# An antibody Fv against the helices and sheet edge of CutA

The surface covered by the binder spanned two helices and the neighboring strands and loops of CutA, a divalent-cation tolerance protein from a Euryarchaeota archaeon. The heavy chain lay over the helices, which mixed charged and greasy side chains, while the light chain reached the aromatic and acidic residues of the strands.

Target sequence: MDMRLVLVTHPSKEHAERITRGVIDAKLAACVLVTDVKSFYNWEGTLNEDDEVVTILKTSTDKVKMLKNIFETNHD

Starting Fv: VH: QVQLVQSGAEVKKPGASVKVSCKASGYDFTAYIIHWVRQAPGQRLEWMGDILAWSSETGYNQKFKGRVTITRDTSASTAYMELSSLRSEDTAVYYCARQNLGAPYSWGQGTLVTVSS VL: DIVMTQSPLSLPVTPGEPASISCRSRQSLSKSKRFHALAWYLQKPGQSPQLLIYKVSNRASGVPDRFSGSGSGTDFTLKISRVEAEDVGVYYCFQMNHSPFTFGGGTKLEIK

The predicted pose of the binder on its target:
């Protein structure tokens, strides 16, 4: 059983923490790291820089599909 | 086909409680968030809260804190919303909706709850 | 709570003409362009709400391309390029950036 890392960005720390509690409670990840990051991206021809929150989920291969489905409802 | 089928209409007295069910089919119930939204006659839609079906973690609109309880039963693929201490202002159609694409996407048919003295 | 204000409240439109509905939040939903969880719904008489637009500008499955959304920060717009009779109903914007999630007051689109 291989370990996988799943990275998810969140609109807020509140959102990240709520999702994290749900994921840990359901045993979908062994560990979740929550960190602040700076993001860079182009939007409508303009470079944007934002402060964002990322969760890094340490999980197993057999849990990745469910995690992806969960985050597709909340993330692109 | 994704379907959310809600329990039938209810008539309640002030001070009573109501529990509305939302039975899901056509998808993996445990992979999605279920929202509860109500609409009083002639009024806007109002978000009440939600539940992460994979865990039971809930989020509530503070307006309803202490009166609303959202739960789910994964073996029955069913979400529930219970509203206590009912008042006439709670007369509304109550909807459940499954989140997809970052928004409530698939909606139940609605459950009319009438609170009258 | 983030108050979402829609205008106009009532929008009579001649079939075939364009329509534009404004939704304004009391405060910015996000500083980031890609984190606006702003949706638009149509509620036809006697029906459950139907998702039209998610994340400001993305059409939900099966929604005609005459519907488009735009905006950021505090100002959001739903446009219908050519109104059809089936478009009558109440339109709501909805934000999911900050709990509690909130709907706009609605805009009733009518054929005149």
């Amino acid at each position: 059983m291989d370990m996988r890392l799943v990275l998810v960005t969140h609109p807020s720390k509140e959102h990240a923490e709520r999702i994290t509690r749900g994921v840990i409670d359901a045993k979908l990840a062994a560990c979740v790291l929550v960190t602040d990051v700076k993001s860079f991206y182009n939007w409508e021809g303009t470079l944007n820089e934002d402060d964002e929150v990322v969760t890094i989920l340490k999980t197993s291969t057999d849990k990745v599909k469910m995690l992806k489905n969960i985050f597709e409802t909340n993330h692109d | 086909q994704v379907q959310l089928v809600q329990s039938g209409a209810e008539v309640k007295k002030p001070g009573a409680s109501v529990k509305v069910s939302c039975k899901a089919s056509g998808y993996d119930f445990t992979a999605y968030i279920i929202h509860w939204v109500r609409q009083a006659p002639g009024q806007r839609l109002e978000w009440m809260g939600d539940i992460l079906a994979w865990s039971s973690e809930t989020g509530y609109n503070q307006k309803f804190k202490g009166r609303v309880t959202i739960t789910r039963d994964t073996s029955a693929s069913t979400a529930y919303m219970e509203l206590s201490s009912l008042r006439s202002e709670d007369t509304a159609v109550y909807y459940c909706a499954r989140q997809n694409l970052g928004a409530p996407y698939s909606w139940g048919q609605g459950t009319l709850v009438t609170v009258s003295s | 709570d983030i108050v979402m204000t829609q205008s106009p409240l009532s929008l009579p439109v001649t079939p075939g003409e364009p329509a534009s509905i404004s939704c304004r939040s009391r405060q910015s939903l996000s500083k980031s362009k890609r984190f606006h969880a702003l949706a638009w719904y149509l509620q036809k008489p006697g029906q459950s709400p139907q998702l039209l637009i998610y994340k400001v500008s993305n059409r939900a499955s099966g929604v005609p391309d005459r519907f488009s959304g735009s905006g950021s920060g505090t100002d959001f717009t739903l446009k219908i390029s050519r109104v059809e009779a089936e478009d009558v109903g109440v339109y709501y914007c909805f934000q999911m950036n900050h709990s509690p999630f909130t709907f706009g007051g609605g805009t009733k689109l009518e054929i005149k």

All structures and binding changes here came from computer predictions of the interface, and none was measured. Binder residues carry H: or L: and are numbered sequentially along each chain; unprefixed residues are the target's. Each candidate was built on and compared with the template, the best design up to that point.

## 1. H:Leu101Tyr

H:Leu101, in CDR-H3, only grazed Thr73. Its replacement was predicted to be harmless, and the template stayed. The tyrosine made a main-chain hydrogen bond with Thr73, a contact that needs no particular side chain.

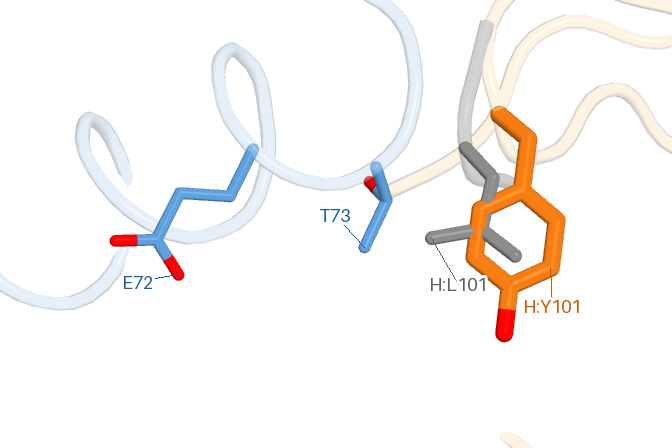
H:Leu101Tyr beside Glu72 and Thr73, with the old side chain gray, the new one orange and target residues blue. Dashes in these pictures mark polar contacts in a single prediction; only those that persist from model to model count as bonds in the text.

## 2. H:Ala31Ile

H:Ala31, in CDR-H1, brushed Asn69, Ile70 and Thr73 on the later helix. Predicted affinity increased, and this became the template. Isoleucine settled against Met66 and Ile70, probably covering greasy surface beyond alanine's reach. Elsewhere, H:Glu57 came to rest on Arg18.

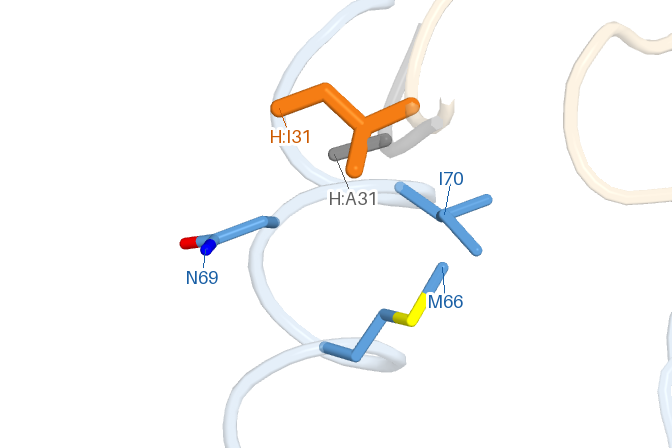
H:Ala31Ile with Met66, Asn69 and Ile70.

## 3. H:Leu101Tyr/H:Gly102Tyr

In the new template, H:Leu101 and H:Gly102 hydrogen-bonded backbone to backbone with Thr73 and Asn74, respectively. The pair of replacements was predicted to stabilize the complex and was carried forward. H:Tyr101 bonded to both target residues and lay against Asp76; H:Tyr102 kept its bond while reaching Pro11 and His75. Candidate 1 suggested that the ring added at 102 mattered more, though it was never tested alone.

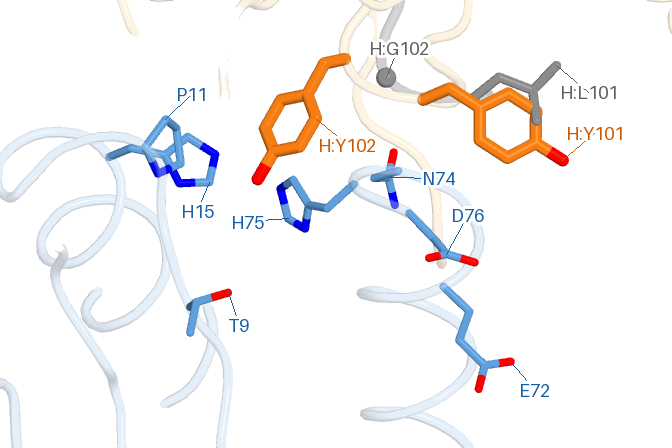
H:Leu101Tyr/H:Gly102Tyr among Pro11, His15, Asn74, His75 and Asp76.

## 4. H:Trp54Ile

H:Trp54, in CDR-H2, bridged the helices by touching Ile19 and Ile70. Isoleucine was predicted to be harmful and was dropped. It reached Ala26 instead, and H:Leu52 lost Arg18 and Ile19. The smaller side chain apparently could not span the gap, and new contacts around His75 did not compensate.

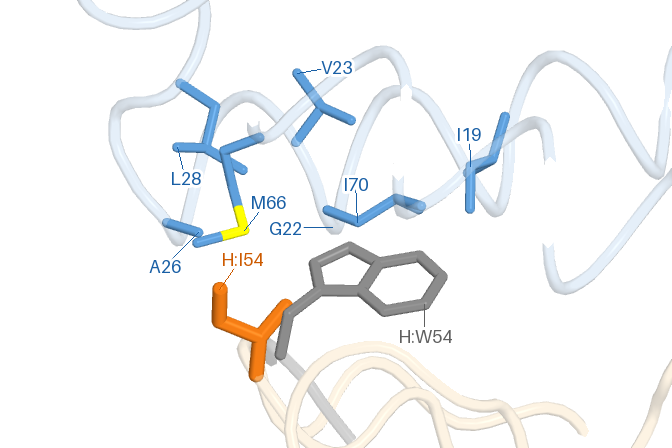
H:Trp54Ile near Ile19, Ala26 and Ile70.

## 5. H:Tyr101Phe

H:Tyr101 held the backbone of Thr73 and Asn74 and leaned on Asp76. Removing its hydroxyl left predicted affinity essentially unchanged, so tyrosine stayed. Phenylalanine reproduced these contacts, implying that the hydroxyl contributed little.

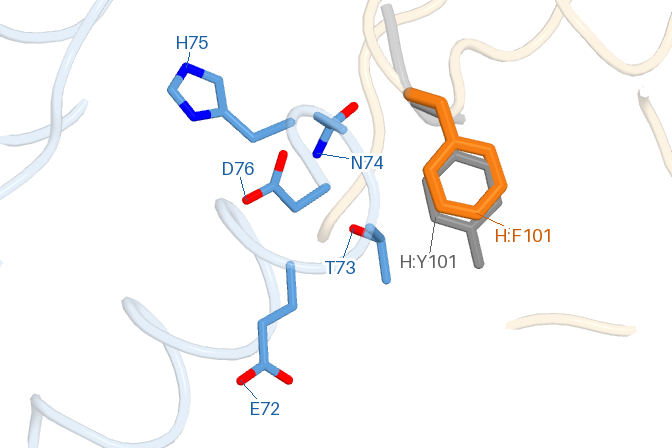
H:Tyr101Phe alongside Thr73, Asn74 and Asp76.

## 6. H:Ile33Ala/H:Asp50Gly

H:Ile33 touched Asn74 and bonded to it through the main chain, while H:Asp50 formed a salt bridge with Arg18. The candidate was predicted to destabilize the complex severely and was rejected. No reliable binding geometry emerged. Losing both packing and a charge partner was a plausible cause, but their shares could not be separated.

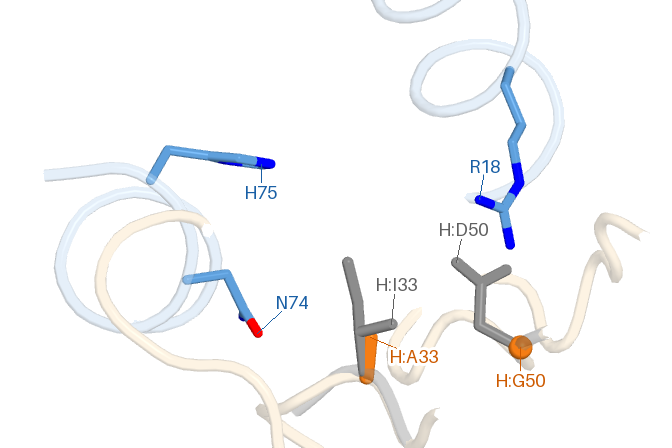
H:Ile33Ala/H:Asp50Gly laid onto the template's pose, with Arg18, Asn74 and His75.

## 7. H:Ser55Lys/L:Lys31His

H:Ser55 sat against Gly22 and Asp25, and L:Lys31 paired with Asp51. Predicted affinity fell steeply, and the template stood. This complex could not be placed with confidence. Lysine may have been too long for a spot so near the helix, and a mostly neutral histidine would poorly replace a salt bridge.

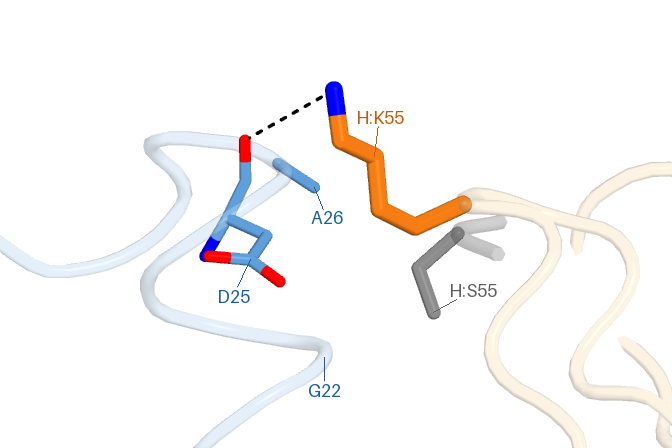
H:Ser55Lys next to Gly22, Asp25 and Ala26.

## 8. H:Glu57Tyr/L:Ser99Lys

H:Glu57 lay along Arg18 and Arg21, salt-bridging the latter; L:Ser99 scarcely reached Glu14. The combination was predicted to be harmful and was set aside. Tyrosine covered both arginines and Gly22 without the salt bridge. Lysine met Glu14 but brought positive charge close to Arg18, a possible source of repulsion.

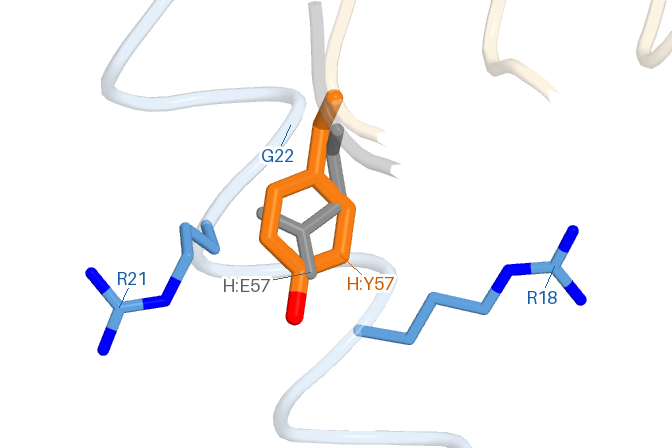
H:Glu57Tyr with Arg18, Arg21 and Gly22.

## 9. H:Asn100His/L:Lys33Ile

H:Asn100 hydrogen-bonded to the Thr73 backbone, while L:Lys33 rested on Trp43 and bonded through its main chain to Tyr41. These replacements were predicted to be harmless but were not adopted. Histidine touched Thr73, and isoleucine lay against Tyr41 and Trp43. Packing seemed to offset the lost hydrogen bonds.

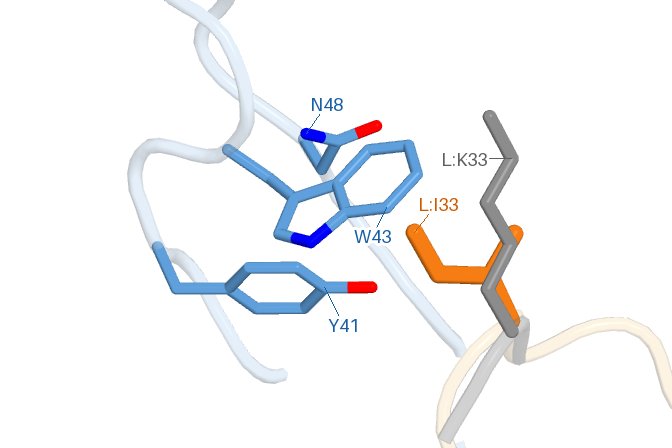
L:Lys33Ile beside Tyr41, Trp43 and Asn48.

## 10. H:Thr30Arg/H:Ile33Phe

H:Thr30 made glancing contact with Met66, and H:Ile33 held Asn74. Predicted affinity decreased, leaving the template in place. Arginine found no stable partner. Phenylalanine turned to Arg18 and Ile19, which H:Leu52 lost, and the bonds from H:33 and H:Gln99 to Asn74 disappeared. The ring may have crowded out its neighbors.

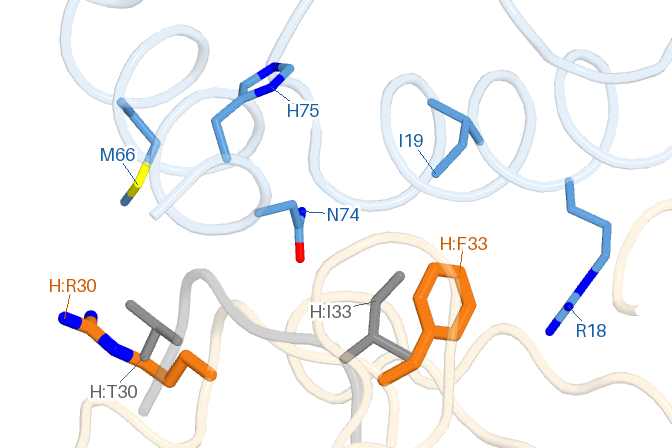
H:Thr30Arg/H:Ile33Phe with Arg18, Ile19, Met66 and Asn74.

## 11. H:Trp54Pro/L:Lys33Pro

H:Trp54 spanned Ile19 and Ile70, and L:Lys33 engaged Tyr41 and Trp43. The prolines were predicted to be very harmful and were discarded. H:Pro54 only skimmed Ala26, L:Pro33 hardly met Tyr41 and Asp50, and CDR-H1 lost its hold on Asn74. Removing the tryptophan had already proved costly in candidate 4, and proline's rigid backbone may also have distorted both loops.

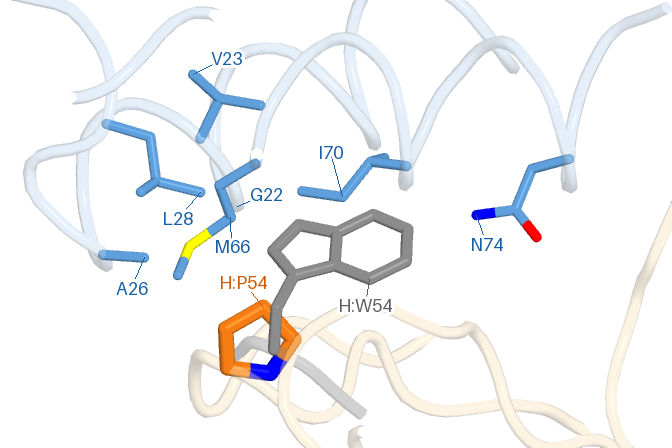
H:Trp54Pro near Ala26, Ile70 and Asn74.

## 12. H:Thr30Val/H:Glu57Tyr

H:Thr30 lay at the fringe of Met66, and H:Glu57 was salt-bridged to Arg21. Predicted affinity held steady, as did the template. Valine made fuller contact with Met66, while tyrosine lay on both arginines. This cast suspicion on L:Lys99 in candidate 8, although valine could have masked a cost of the tyrosine here.

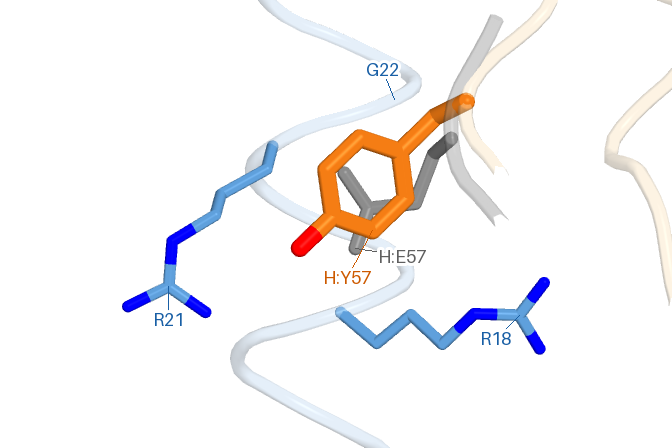
H:Glu57Tyr against Arg18, Arg21 and Gly22.

## 13. H:Ser55Asn/H:Ser56Asn

H:Ser55 contacted Gly22 and Asp25, and H:Ser56 just reached Asp25. A large destabilization was predicted, and the serines were retained. The model found no dependable pose. As in candidate 7, position 55 had grown, hinting at limited room over Gly22, but neither candidate changed it alone.

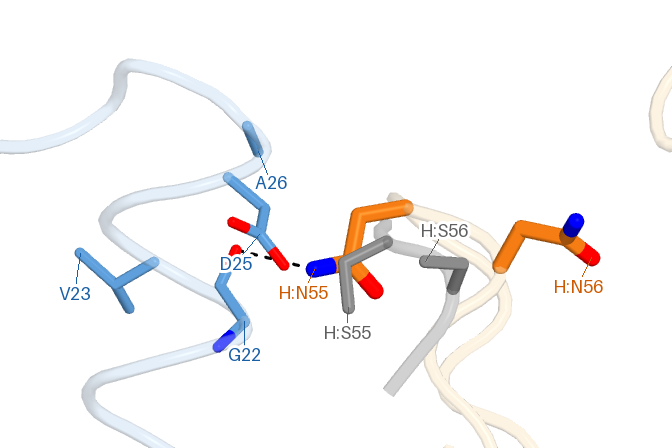
H:Ser55Asn/H:Ser56Asn by Gly22, Val23, Asp25 and Ala26.

## 14. H:Tyr32Phe/L:Ala37Leu

H:Tyr32 rested on Thr73, whereas L:Ala37 had no lasting contact with the target. Predicted affinity rose sharply, making this the new template. Phenylalanine kept Thr73, and leucine reached Pro11. H:Glu57 also gained a salt bridge to Arg18, and H:Tyr102 a hydrogen bond to His75. Filling space beside Pro11 may have improved the overall seating, though neither replacement was isolated.

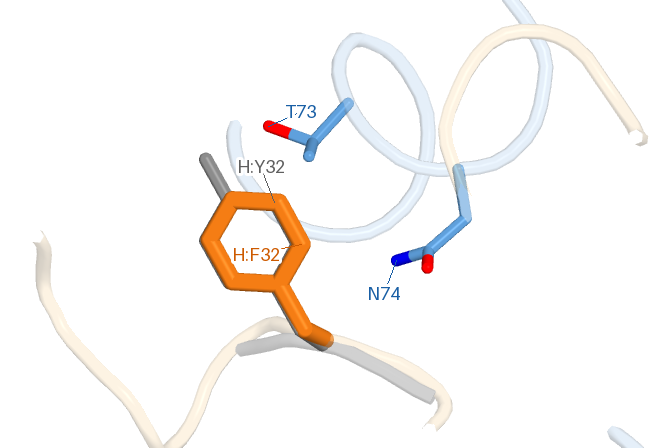
H:Tyr32Phe with Thr73 and Asn74.

## 15. H:Leu52Tyr/L:Lys33Phe

H:Leu52 covered Arg18 and Ile19, and L:Lys33 still engaged Tyr41 and Trp43. The aromatic pair was predicted to be harmless, and the template was kept. Both preserved the old contacts, tyrosine adding Gly22 and phenylalanine Asn48. H:Tyr102 lost its bond to His75, perhaps canceling any gain.

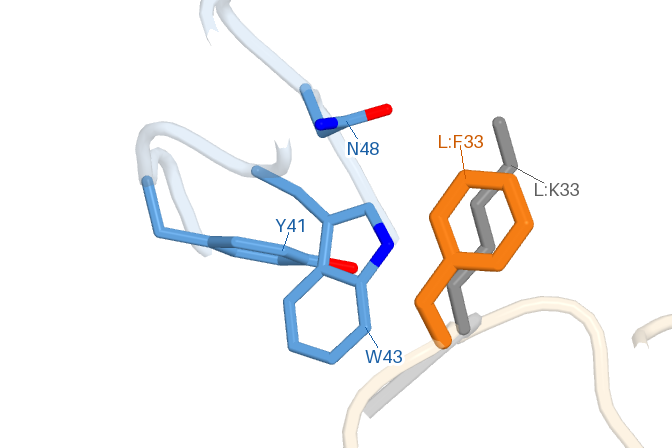
L:Lys33Phe among Tyr41, Trp43 and Asn48.

## 16. H:Asn100Arg

By now H:Asn100 made only faint contact with Thr73 and Asn74. Arginine made no real difference to predicted affinity and was not kept. It stayed equally peripheral, which probably explained the tolerance.

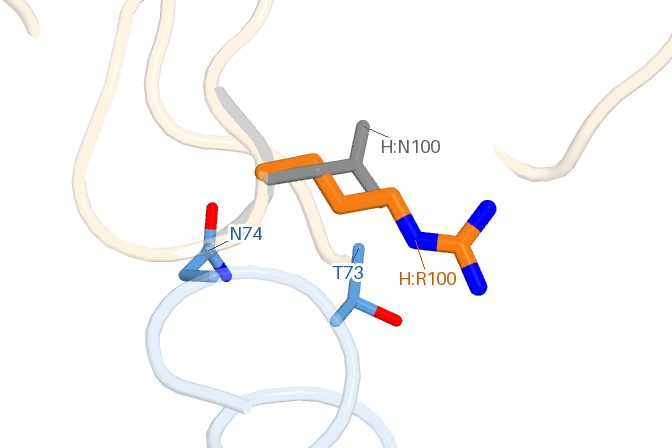
H:Asn100Arg near Thr73 and Asn74.

## 17. H:Ile31Leu/L:Arg34Val

H:Ile31 lay against Met66, Asn69 and Ile70, with a main-chain bond to Asn74; L:Arg34 touched Trp43 and salt-bridged Glu52. The candidate was predicted to destabilize the complex strongly and was rejected. Leucine lost Ile70, and valine touched Tyr41 and Trp43 but could not pair with Glu52. H:Trp54 also left Ile19, while the Arg18 salt bridge and His75 bond gained in candidate 14 vanished. Either replacement could have loosened the wider interface.

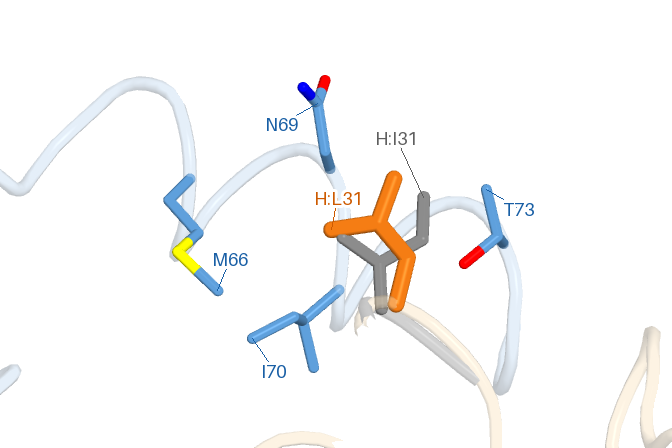
H:Ile31Leu with Met66, Asn69, Ile70 and Thr73.

## The resulting design and what the target favored

Candidate 14 was the best overall, carrying H:Ala31Ile/H:Tyr32Phe/H:Leu101Tyr/H:Gly102Tyr/L:Ala37Leu. Its predicted affinity was far above that of the start, although the modelled interface was only moderately confident.

Final Fv: VH: QVQLVQSGAEVKKPGASVKVSCKASGYDFTIFIIHWVRQAPGQRLEWMGDILAWSSETGYNQKFKGRVTITRDTSASTAYMELSSLRSEDTAVYYCARQNYYAPYSWGQGTLVTVSS VL: DIVMTQSPLSLPVTPGEPASISCRSRQSLSKSKRFHLLAWYLQKPGQSPQLLIYKVSNRASGVPDRFSGSGSGTDFTLKISRVEAEDVGVYYCFQMNHSPFTFGGGTKLEIK

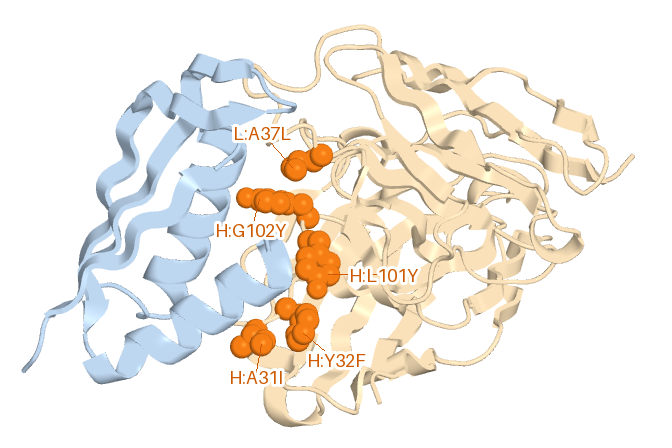
The final complex, with the target pale blue, the binder pale orange and side chains differing from the start as orange spheres.

The predictions favored hydrophobic coverage of the helices, with isoleucine at H:31 against Met66 and Ile70, and tryptophan at H:54 bridging Ile19 and Ile70. Around Pro11 and His75, they favored filling space with H:Tyr102 and L:Leu37, each introduced with a partner replacement. Main-chain bonds from CDR-H1 and CDR-H3 held Thr73 and Asn74, with H:Phe32 and H:Ile33 packed alongside. The best model also matched charges, placing acids at H:50 and H:57 opposite Arg18 and Arg21, and L:Arg34 opposite Glu52.

H:100, H:101, H:52, H:57 and L:33 accepted other side chains in at least one candidate. The clearest thing to avoid was shrinking H:Trp54. On the weaker evidence of paired replacements, the predictions also disfavored enlarging H:Ser55, resizing H:Ile33, putting proline in the contact loops, adding positive charge near Arg18, and removing the charges at H:50, L:31 or L:34.